Interviewer: The starting design is a nanobody against an anti-anti-sigma regulatory factor.

The target sequence is MIIPILRLDNVLLASIQIDLSDTEVLQFQTDVVNKISESDTLGIAIDITALEVVDSFMARVINETASMSRLLGAEVVICGIRPYVAMTLVEMGRDLIAADCAFNLSQGLEMLKNKIQARGDKYLASGDDYAQPDSV

The nanobody sequence is EVQLLESGGGEVQPGGSLRLSCAASGFTISSVSISWYRQAPGKQREWVSVINSEGTTAYAESVKGRFTISRDNAKNTLYLQMSSLRAEDTAVYYCAKRDLGYEKPTFYWGQGTLVTVKP

This is the structural model for those sequences.
Amino acid sequence: MIIPILRLDNVLLASIQIDLSDTEVLQFQTDVVNKISESDTLGIAIDITALEVVDSFMARVINETASMSRLLGAEVVICGIRPYVAMTLVEMGRDLIAADCAFNLSQGLEMLKNKIQARGDKYLASGDDYAQPDSV
Amino acid sequence: EVQLLESGGGEVQPGGSLRLSCAASGFTISSVSISWYRQAPGKQREWVSVINSEGTTAYAESVKGRFTISRDNAKNTLYLQMSSLRAEDTAVYYCAKRDLGYEKPTFYWGQGTLVTVKP
Repeated sequence: MIIPILRLDNVLLASIQIDLSDTEVLQFQTDVVNKISESDTLGIAIDITALEVVDSFMARVINETASMSRLLGAEVVICGIRPYVAMTLVEMGRDLIAADCAFNLSQGLEMLKNKIQARGDKYLASGDDYAQPDSV
Repeated sequence: EVQLLESGGGEVQPGGSLRLSCAASGFTISSVSISWYRQAPGKQREWVSVINSEGTTAYAESVKGRFTISRDNAKNTLYLQMSSLRAEDTAVYYCAKRDLGYEKPTFYWGQGTLVTVKP
């Protein structure tokens, strides 16, 4: 695993500190989705602050990873998308729309905490009676 | 009680096809995200595919274009259509559901069904 994935309570943190080859970014995707399955993972923060340039393949795989994570039940925040990286992604027709974005890791972790809390409240309010008699 | 029962595994030649089924009870399959996983001998369990309540799907890179996840809401059954099977697809396949909540997420697993791809 070339990108360490750290566990912080019920949240995973991955900080991409180096440029990744196409193979390495696909391995990162595999590691993330399998790690979400291992235990009590409710969210993941992917920090790309250290990346000055993001090519279209990396952007696609990161966006796919966020989509897969959300489908597996983990809230996702991408942190540290610099303004020039964001503009480059828009110019390439790319958008990291599968996940909310934060300016830095601190903001991203707070945002992730709030998303997890809000989802938990929603499940408590609606999840106890999926087949409610008054809705049928 | 949540129960998941996989079926449809067997032996198949390379390039062949199989359809796996997962009969669900104790919950409504169309109101949750539900996934297929597999575990090859001597390897860790790996994610294969997911479908959510809205019908949105995703696939692991290793199976993309060859496998199709679907469900039949009337039968409360999840499916995995596998085609162009390869030796590396040999594994026990599991369906799984995750109950979400911020206090304690819980995975529910089926017993698994064995798929063997032999020349």

How does it sit?

Designer: Largely against helices. Numbering sequentially along each chain, the binder's Trp47, Val50, Asn52 and Thr56 cover a hydrophobic patch formed by target Val33, Met68, Leu71 and Leu72. Binder Ser33 and Arg98 hydrogen-bond to the target's backbone, and the CDR3 loop stretches from target Ser37 to Leu124. Every structure and binding effect here is computed rather than measured.

Interviewer: So if I introduce Tyr102Pro/Pro105Gly/Phe107Tyr, does predicted binding go down?

Designer: No, it rises greatly, making this the current lead. Pro102 keeps contact with target Leu124 but not Gly120, Gly105 eases away from target Asp40 and Leu42, and Tyr107 still rests on target Ser37. As the pose shifts, binder Arg98 gains a hydrogen bond to target Asp40's backbone, and binder Trp109 meets target Ser37. The loop may settle more comfortably, but no single mutation can take the credit.

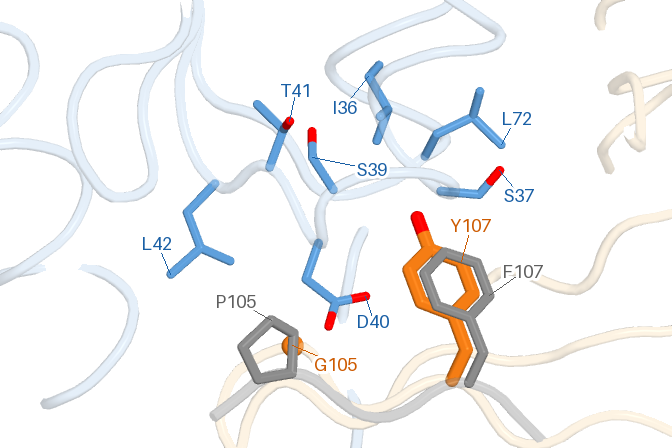
Phe107Tyr and Pro105Gly, with old side chains gray and new ones orange, beside target Ser37, Asp40 and Leu42 in blue. The close-ups each come from a single predicted structure, whose polar contacts are dashed; a bond that most other predictions lack is treated as absent in the text.

Interviewer: Could Glu54Met/Thr56Tyr/Tyr107Ser cost the binder some of its grip?

Designer: Yes, the predicted grip loosens drastically, and no reliable pose emerges. Glu54 has no steady contact to lose, but Thr56 lies on target Leu71 and Tyr107 on target Ser37. Enlarging one or shrinking the other could spoil the fit.

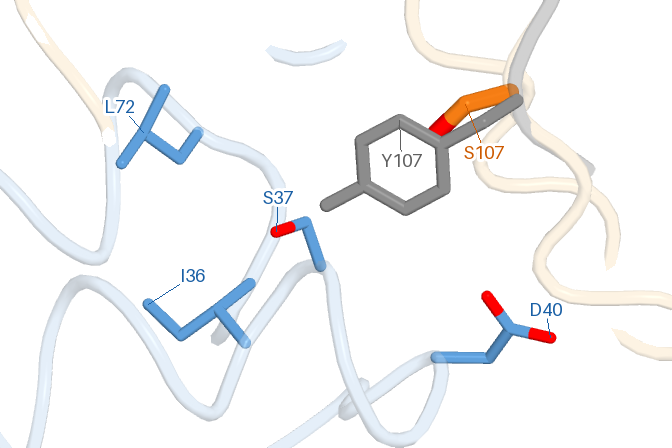
Tyr107Ser, overlaid on the earlier pose, near target Ser37 and Asp40.

Interviewer: Tell me whether the Gly105Glu variant gains or loses affinity.

Designer: It loses heavily in the prediction, with no convincing placement. Gly105 only grazes target Asp40 and Leu42, so glutamate probably brings bulk into a tight spot and a negative charge beside another.

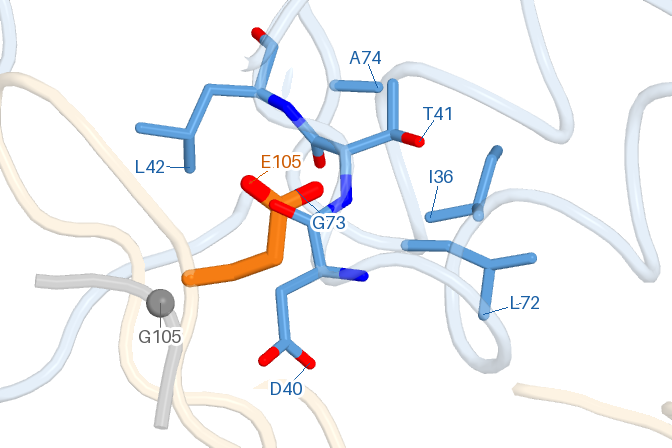
Gly105Glu, overlaid on the earlier pose, near target Asp40 and Leu42.

Interviewer: If I introduce Ser35Lys/Glu54Ala/Arg98Gly, does binding go down?

Designer: Yes, predicted binding drops steeply, and the pose becomes uncertain. Arg98 hydrogen-bonds to the backbone of target Asp40, Thr41, Leu72 and Gly73, which glycine cannot reach. Lysine may also crowd target Leu72, which Ser35 just brushes.

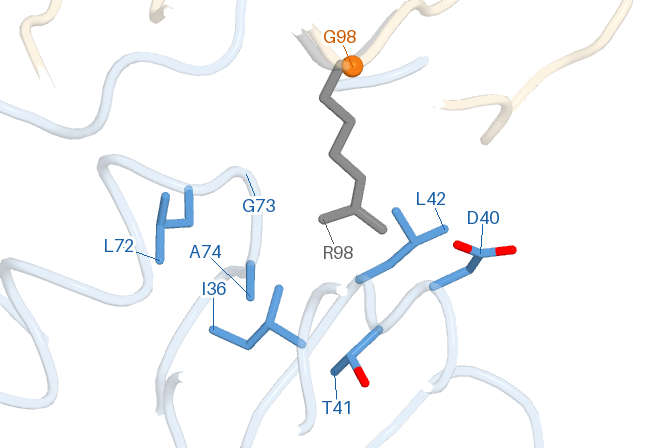
Arg98Gly, overlaid on the earlier pose, near target Asp40, Thr41, Leu72 and Gly73.

Interviewer: Could Ser35Ala/Thr56Tyr/Tyr107Phe loosen the grip?

Designer: Yes, the modelled grip is far weaker, without a dependable pose. Positions 35 and 107 shed hydroxyls near target Leu72 and Ser37, while a large ring replaces the threonine on target Leu71. Thr56Tyr is again a suspect, but it isn't isolated.

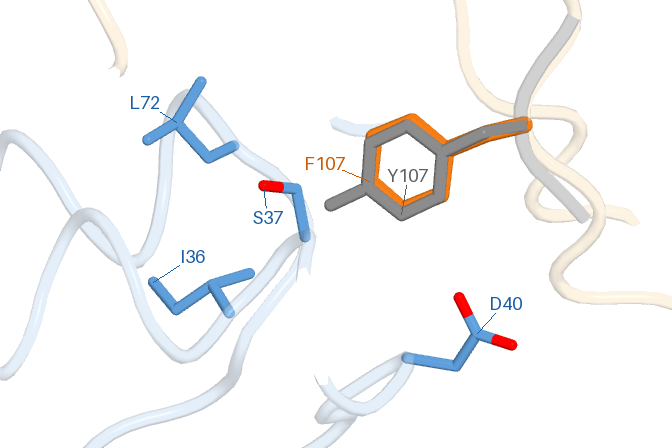
Tyr107Phe, overlaid on the earlier pose, near target Ser37 and Asp40.

Interviewer: Does Leu100Pro gain or lose affinity?

Designer: It loses a great deal of predicted affinity. Leucine nestles against target Gly73, Arg119 and Tyr123, whereas proline only skims Tyr123 and may constrain the loop. The binder moves, parting its Arg98 from target Asp40 and its Trp109 from target Ser37.

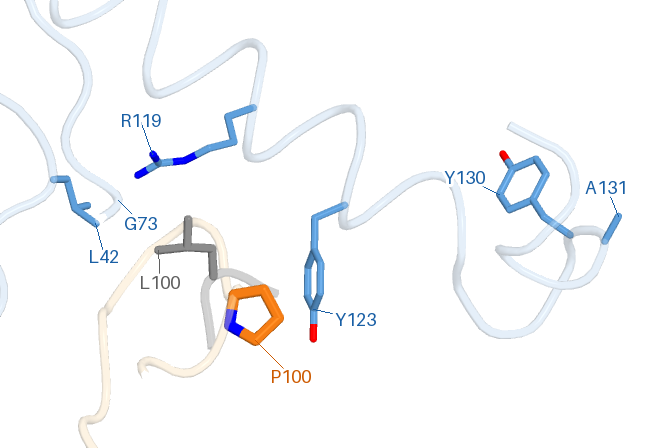
Leu100Pro beside target Gly73, Arg119 and Tyr123.

Interviewer: With Ser53Glu/Asp99His/Leu100Asp, does binding go down?

Designer: Yes, predicted binding drops, though less severely. Position 53 has no steady contact either way. His99 removes a negative charge near target Asp129, but Asp100 gives up the leucine's packing, which may outweigh that relief. In the shifted pose, binder Arg98 leans on target Gly73 but loses its bond to Asp40, and binder Trp109 leaves target Ser37.

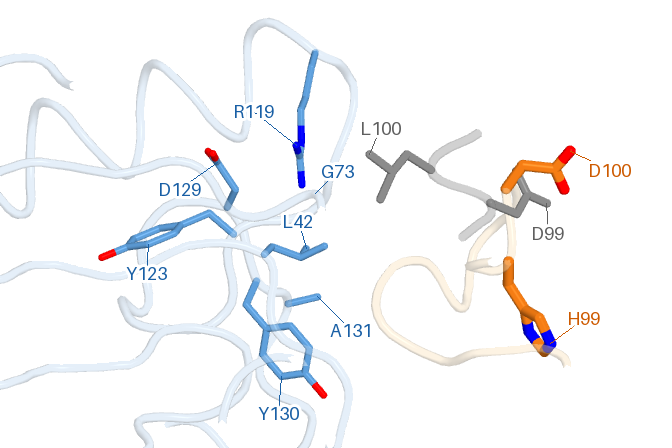
Leu100Asp and Asp99His beside target Arg119, Tyr123 and Asp129.

Interviewer: Could Ser53Thr/Thr56Ser/Tyr59Ile cost some grip?

Designer: Yes, the computed grip loosens sharply. Ser56 hardly reaches target Leu71, suggesting threonine's methyl matters. Position 53 still lacks a steady partner, and 59 still only brushes target Met68. The pose also shifts, separating binder Arg98 from target Asp40 and binder Trp109 from target Ser37, and any of these mutations could contribute.

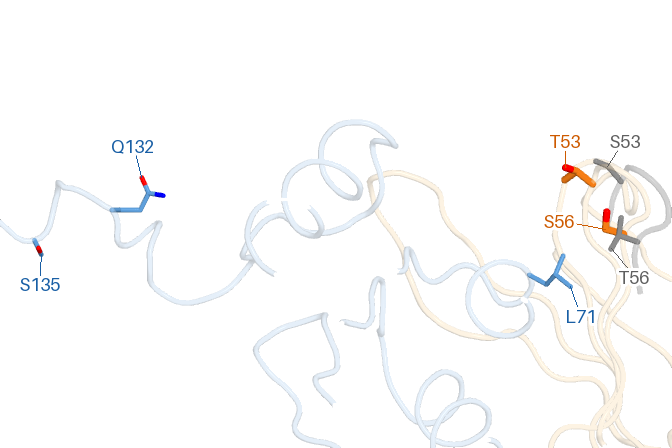
Thr56Ser and Ser53Thr with target Leu71, Gln132 and Ser135.

Interviewer: Tell me whether Pro102Gly gains or loses affinity.

Designer: It gains predicted affinity and becomes the current lead. Proline's contact with target Leu124 gives way to a hydrogen bond between the backbones of binder Gly102 and target Gly120. Glycine has the flexibility and amide hydrogen that proline lacks, which plausibly allows this approach to the helix.

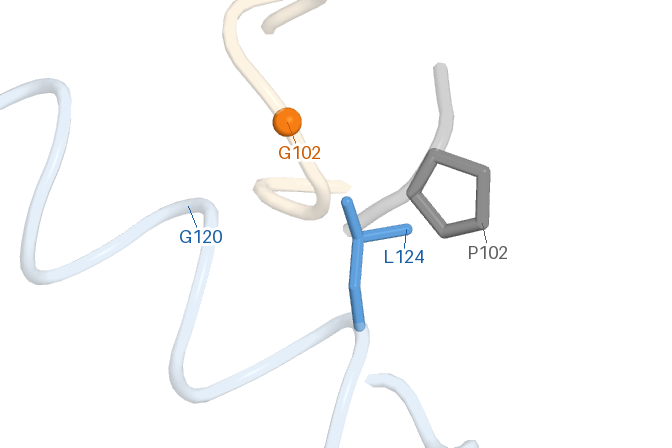
Pro102Gly beside target Gly120 and Leu124, with the old binder overlaid on the new pose.

Interviewer: So if I introduce Tyr107His, does binding go down?

Designer: No, predicted binding holds about steady, and the current lead keeps tyrosine. Tyr107 rests against target Ser37 and Asp40 and hydrogen-bonds to Ser37's backbone. Histidine still lies on Ser37 but hydrogen-bonds to Asp40, apparently an even trade.

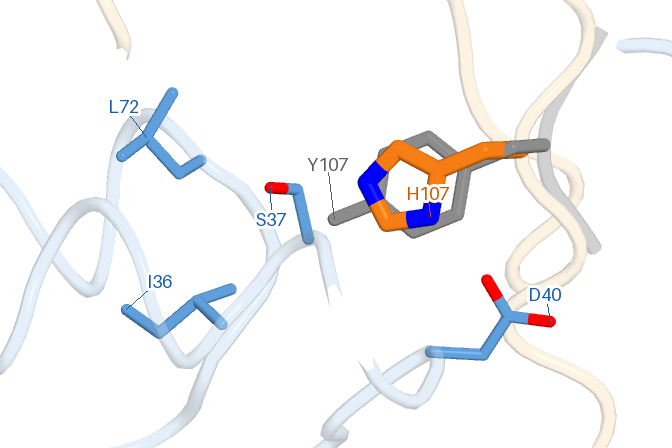
Tyr107His beside target Ser37 and Asp40.

Interviewer: Could Ser33Leu/Glu54Ile/Gly101Tyr weaken the binder's hold?

Designer: Yes, the predicted hold is far weaker, with no trustworthy pose. Leucine cannot replace Ser33's hydrogen bond to target Leu71's backbone, and tyrosine may not fit where Gly101 skims target Gly120, Tyr123 and Leu124. Contacts say little about position 54.

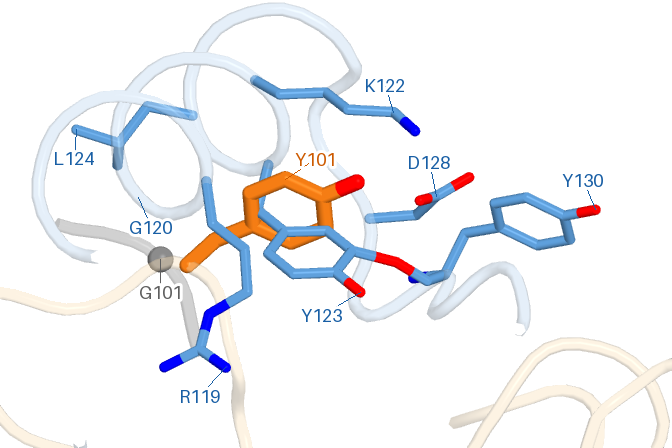
Gly101Tyr, overlaid on the earlier pose, near target Gly120, Tyr123 and Leu124.

Interviewer: Does Ser35Ala/Asp99Ile/Gly105Arg gain or lose affinity?

Designer: It loses much of its expected affinity and has no clear placement. The replaced residues only lightly touch target Leu72, Asp129 and Leu42, respectively, so lost contacts don't explain it. Arginine may simply be too large at 105.

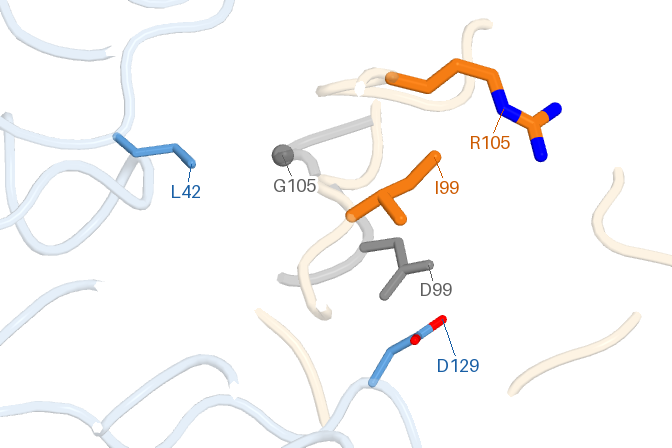
Gly105Arg and Asp99Ile, overlaid on the earlier pose, near target Leu42 and Asp129.

Interviewer: If I introduce Arg98Met alone, does binding go down?

Designer: Yes, predicted binding plunges, leaving the pose unresolved. Methionine is long, but lacks the guanidinium group that bonds to the backbone of target Thr41, Leu72 and Gly73. Those bonds look like an anchor.

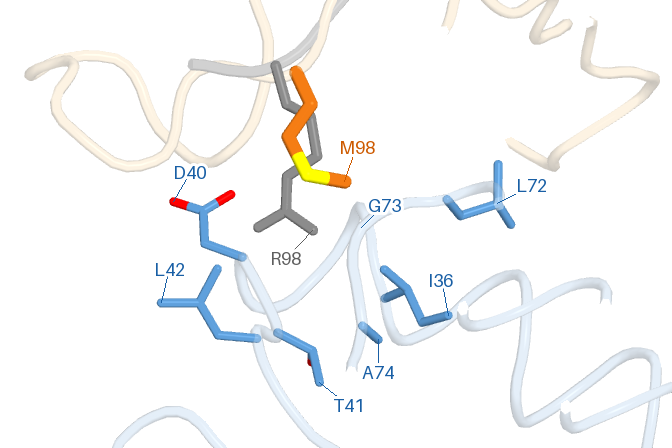
Arg98Met, overlaid on the earlier pose, near target Thr41, Leu72 and Gly73.

Interviewer: Could Leu100Arg/Glu103Tyr/Gly105Ser cost some grip?

Designer: Yes, the modelled grip loosens greatly, despite new hydrogen bonds: Arg100 to target Gly73 and Tyr123, Tyr103 to target Gln117 and Asp121, and Ser105 to target Asp40. Arg100 also puts a positive charge beside target Arg119. The pose shifts, costing binder Gly102 its bond to target Gly120 and binder Tyr107 its packing. The additions seemingly cannot repay that disruption.

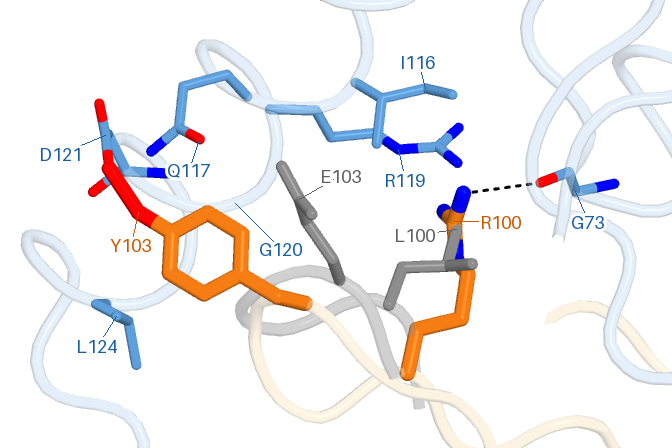
Leu100Arg and Glu103Tyr beside target Gly73, Gln117, Arg119 and Asp121.

Interviewer: Tell me whether Ser33Gly gains or loses affinity.

Designer: The prediction is a large loss. The hydroxyl's bond to target Leu71's backbone disappears, leaving only glancing contact with target Asp129 and Tyr130. Binder Leu100, Gly102 and Trp109 also lose their contacts with target Arg119, Gly120 and Ser37, respectively, so this serine may help align the wider interface.

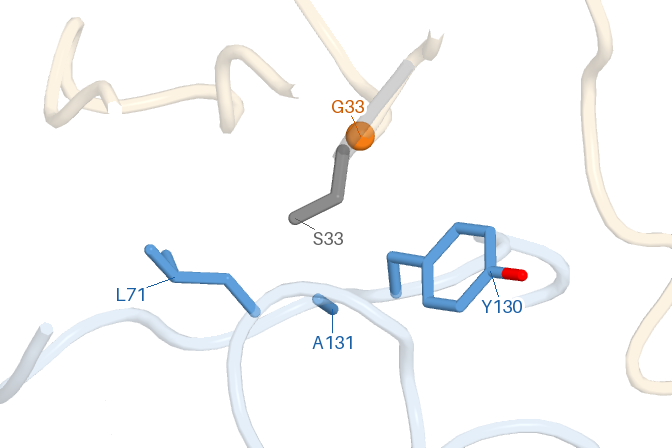
Ser33Gly beside target Leu71 and Tyr130.

Interviewer: With Ser35Trp, does binding go down?

Designer: Yes, computed binding falls sharply, and no pose is convincing. Serine only just reaches target Leu72, but that needn't mean there is room to fill. Tryptophan probably overcrowds the space.

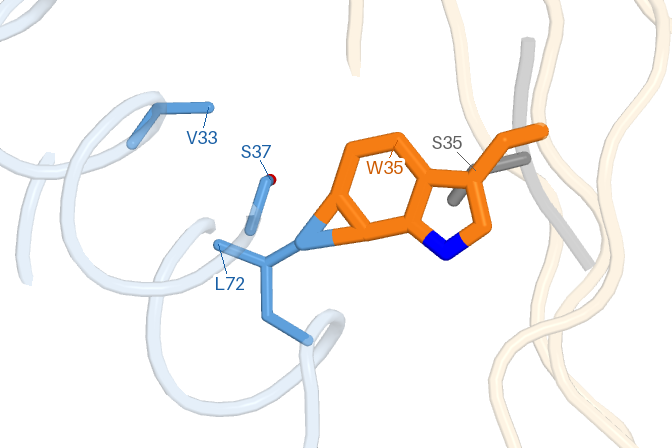
Ser35Trp, overlaid on the earlier pose, near target Val33, Ser37 and Leu72.

Interviewer: Could Gly105Glu cost some grip now that the current lead carries Gly102?

Designer: Yes, the predicted loss is again large, with no reliable pose. Gly105 still only grazes target Leu42, so its value seems to lie in its small size or backbone freedom.

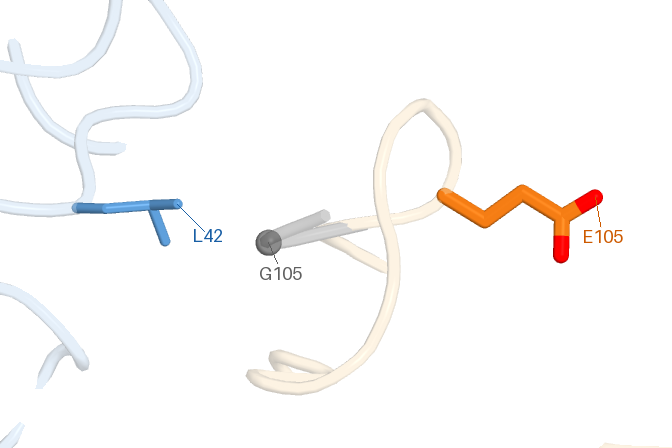
Gly105Glu, overlaid on the earlier pose, near target Leu42.

Interviewer: Which design comes out best overall?

Designer: The one carrying Tyr102Gly/Pro105Gly/Phe107Tyr relative to the start. Its predicted binding is far better, and its interface is modelled with confidence.

Its sequence is EVQLLESGGGEVQPGGSLRLSCAASGFTISSVSISWYRQAPGKQREWVSVINSEGTTAYAESVKGRFTISRDNAKNTLYLQMSSLRAEDTAVYYCAKRDLGGEKGTYYWGQGTLVTVKP

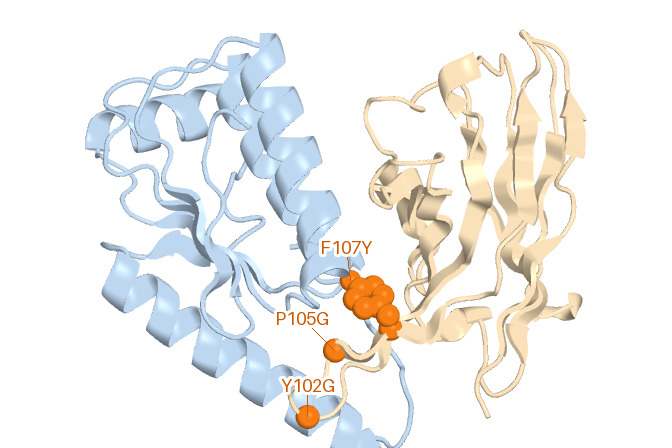
The final complex, with the target pale blue, the binder pale orange and Tyr102Gly/Pro105Gly/Phe107Tyr marked by orange spheres.

Interviewer: What does this target want from a binder?

Designer: The predictions favor covering its hydrophobic patch with binder Trp47, Val50, Asn52 and Thr56, and hydrogen-bonding to its backbone through Ser33 and Arg98. Binder Lys64 and Lys97 add salt bridges to target Glu64 and Asp129. In CDR3, they favor leucine at 100 for packing, glycine at 102 and 105, and a polar ring, tyrosine or histidine, at 107. They argue against bulk at binder positions 35 and 105, proline or probably charge at 100, and removing the hydrogen-bonding groups at 33 and 98.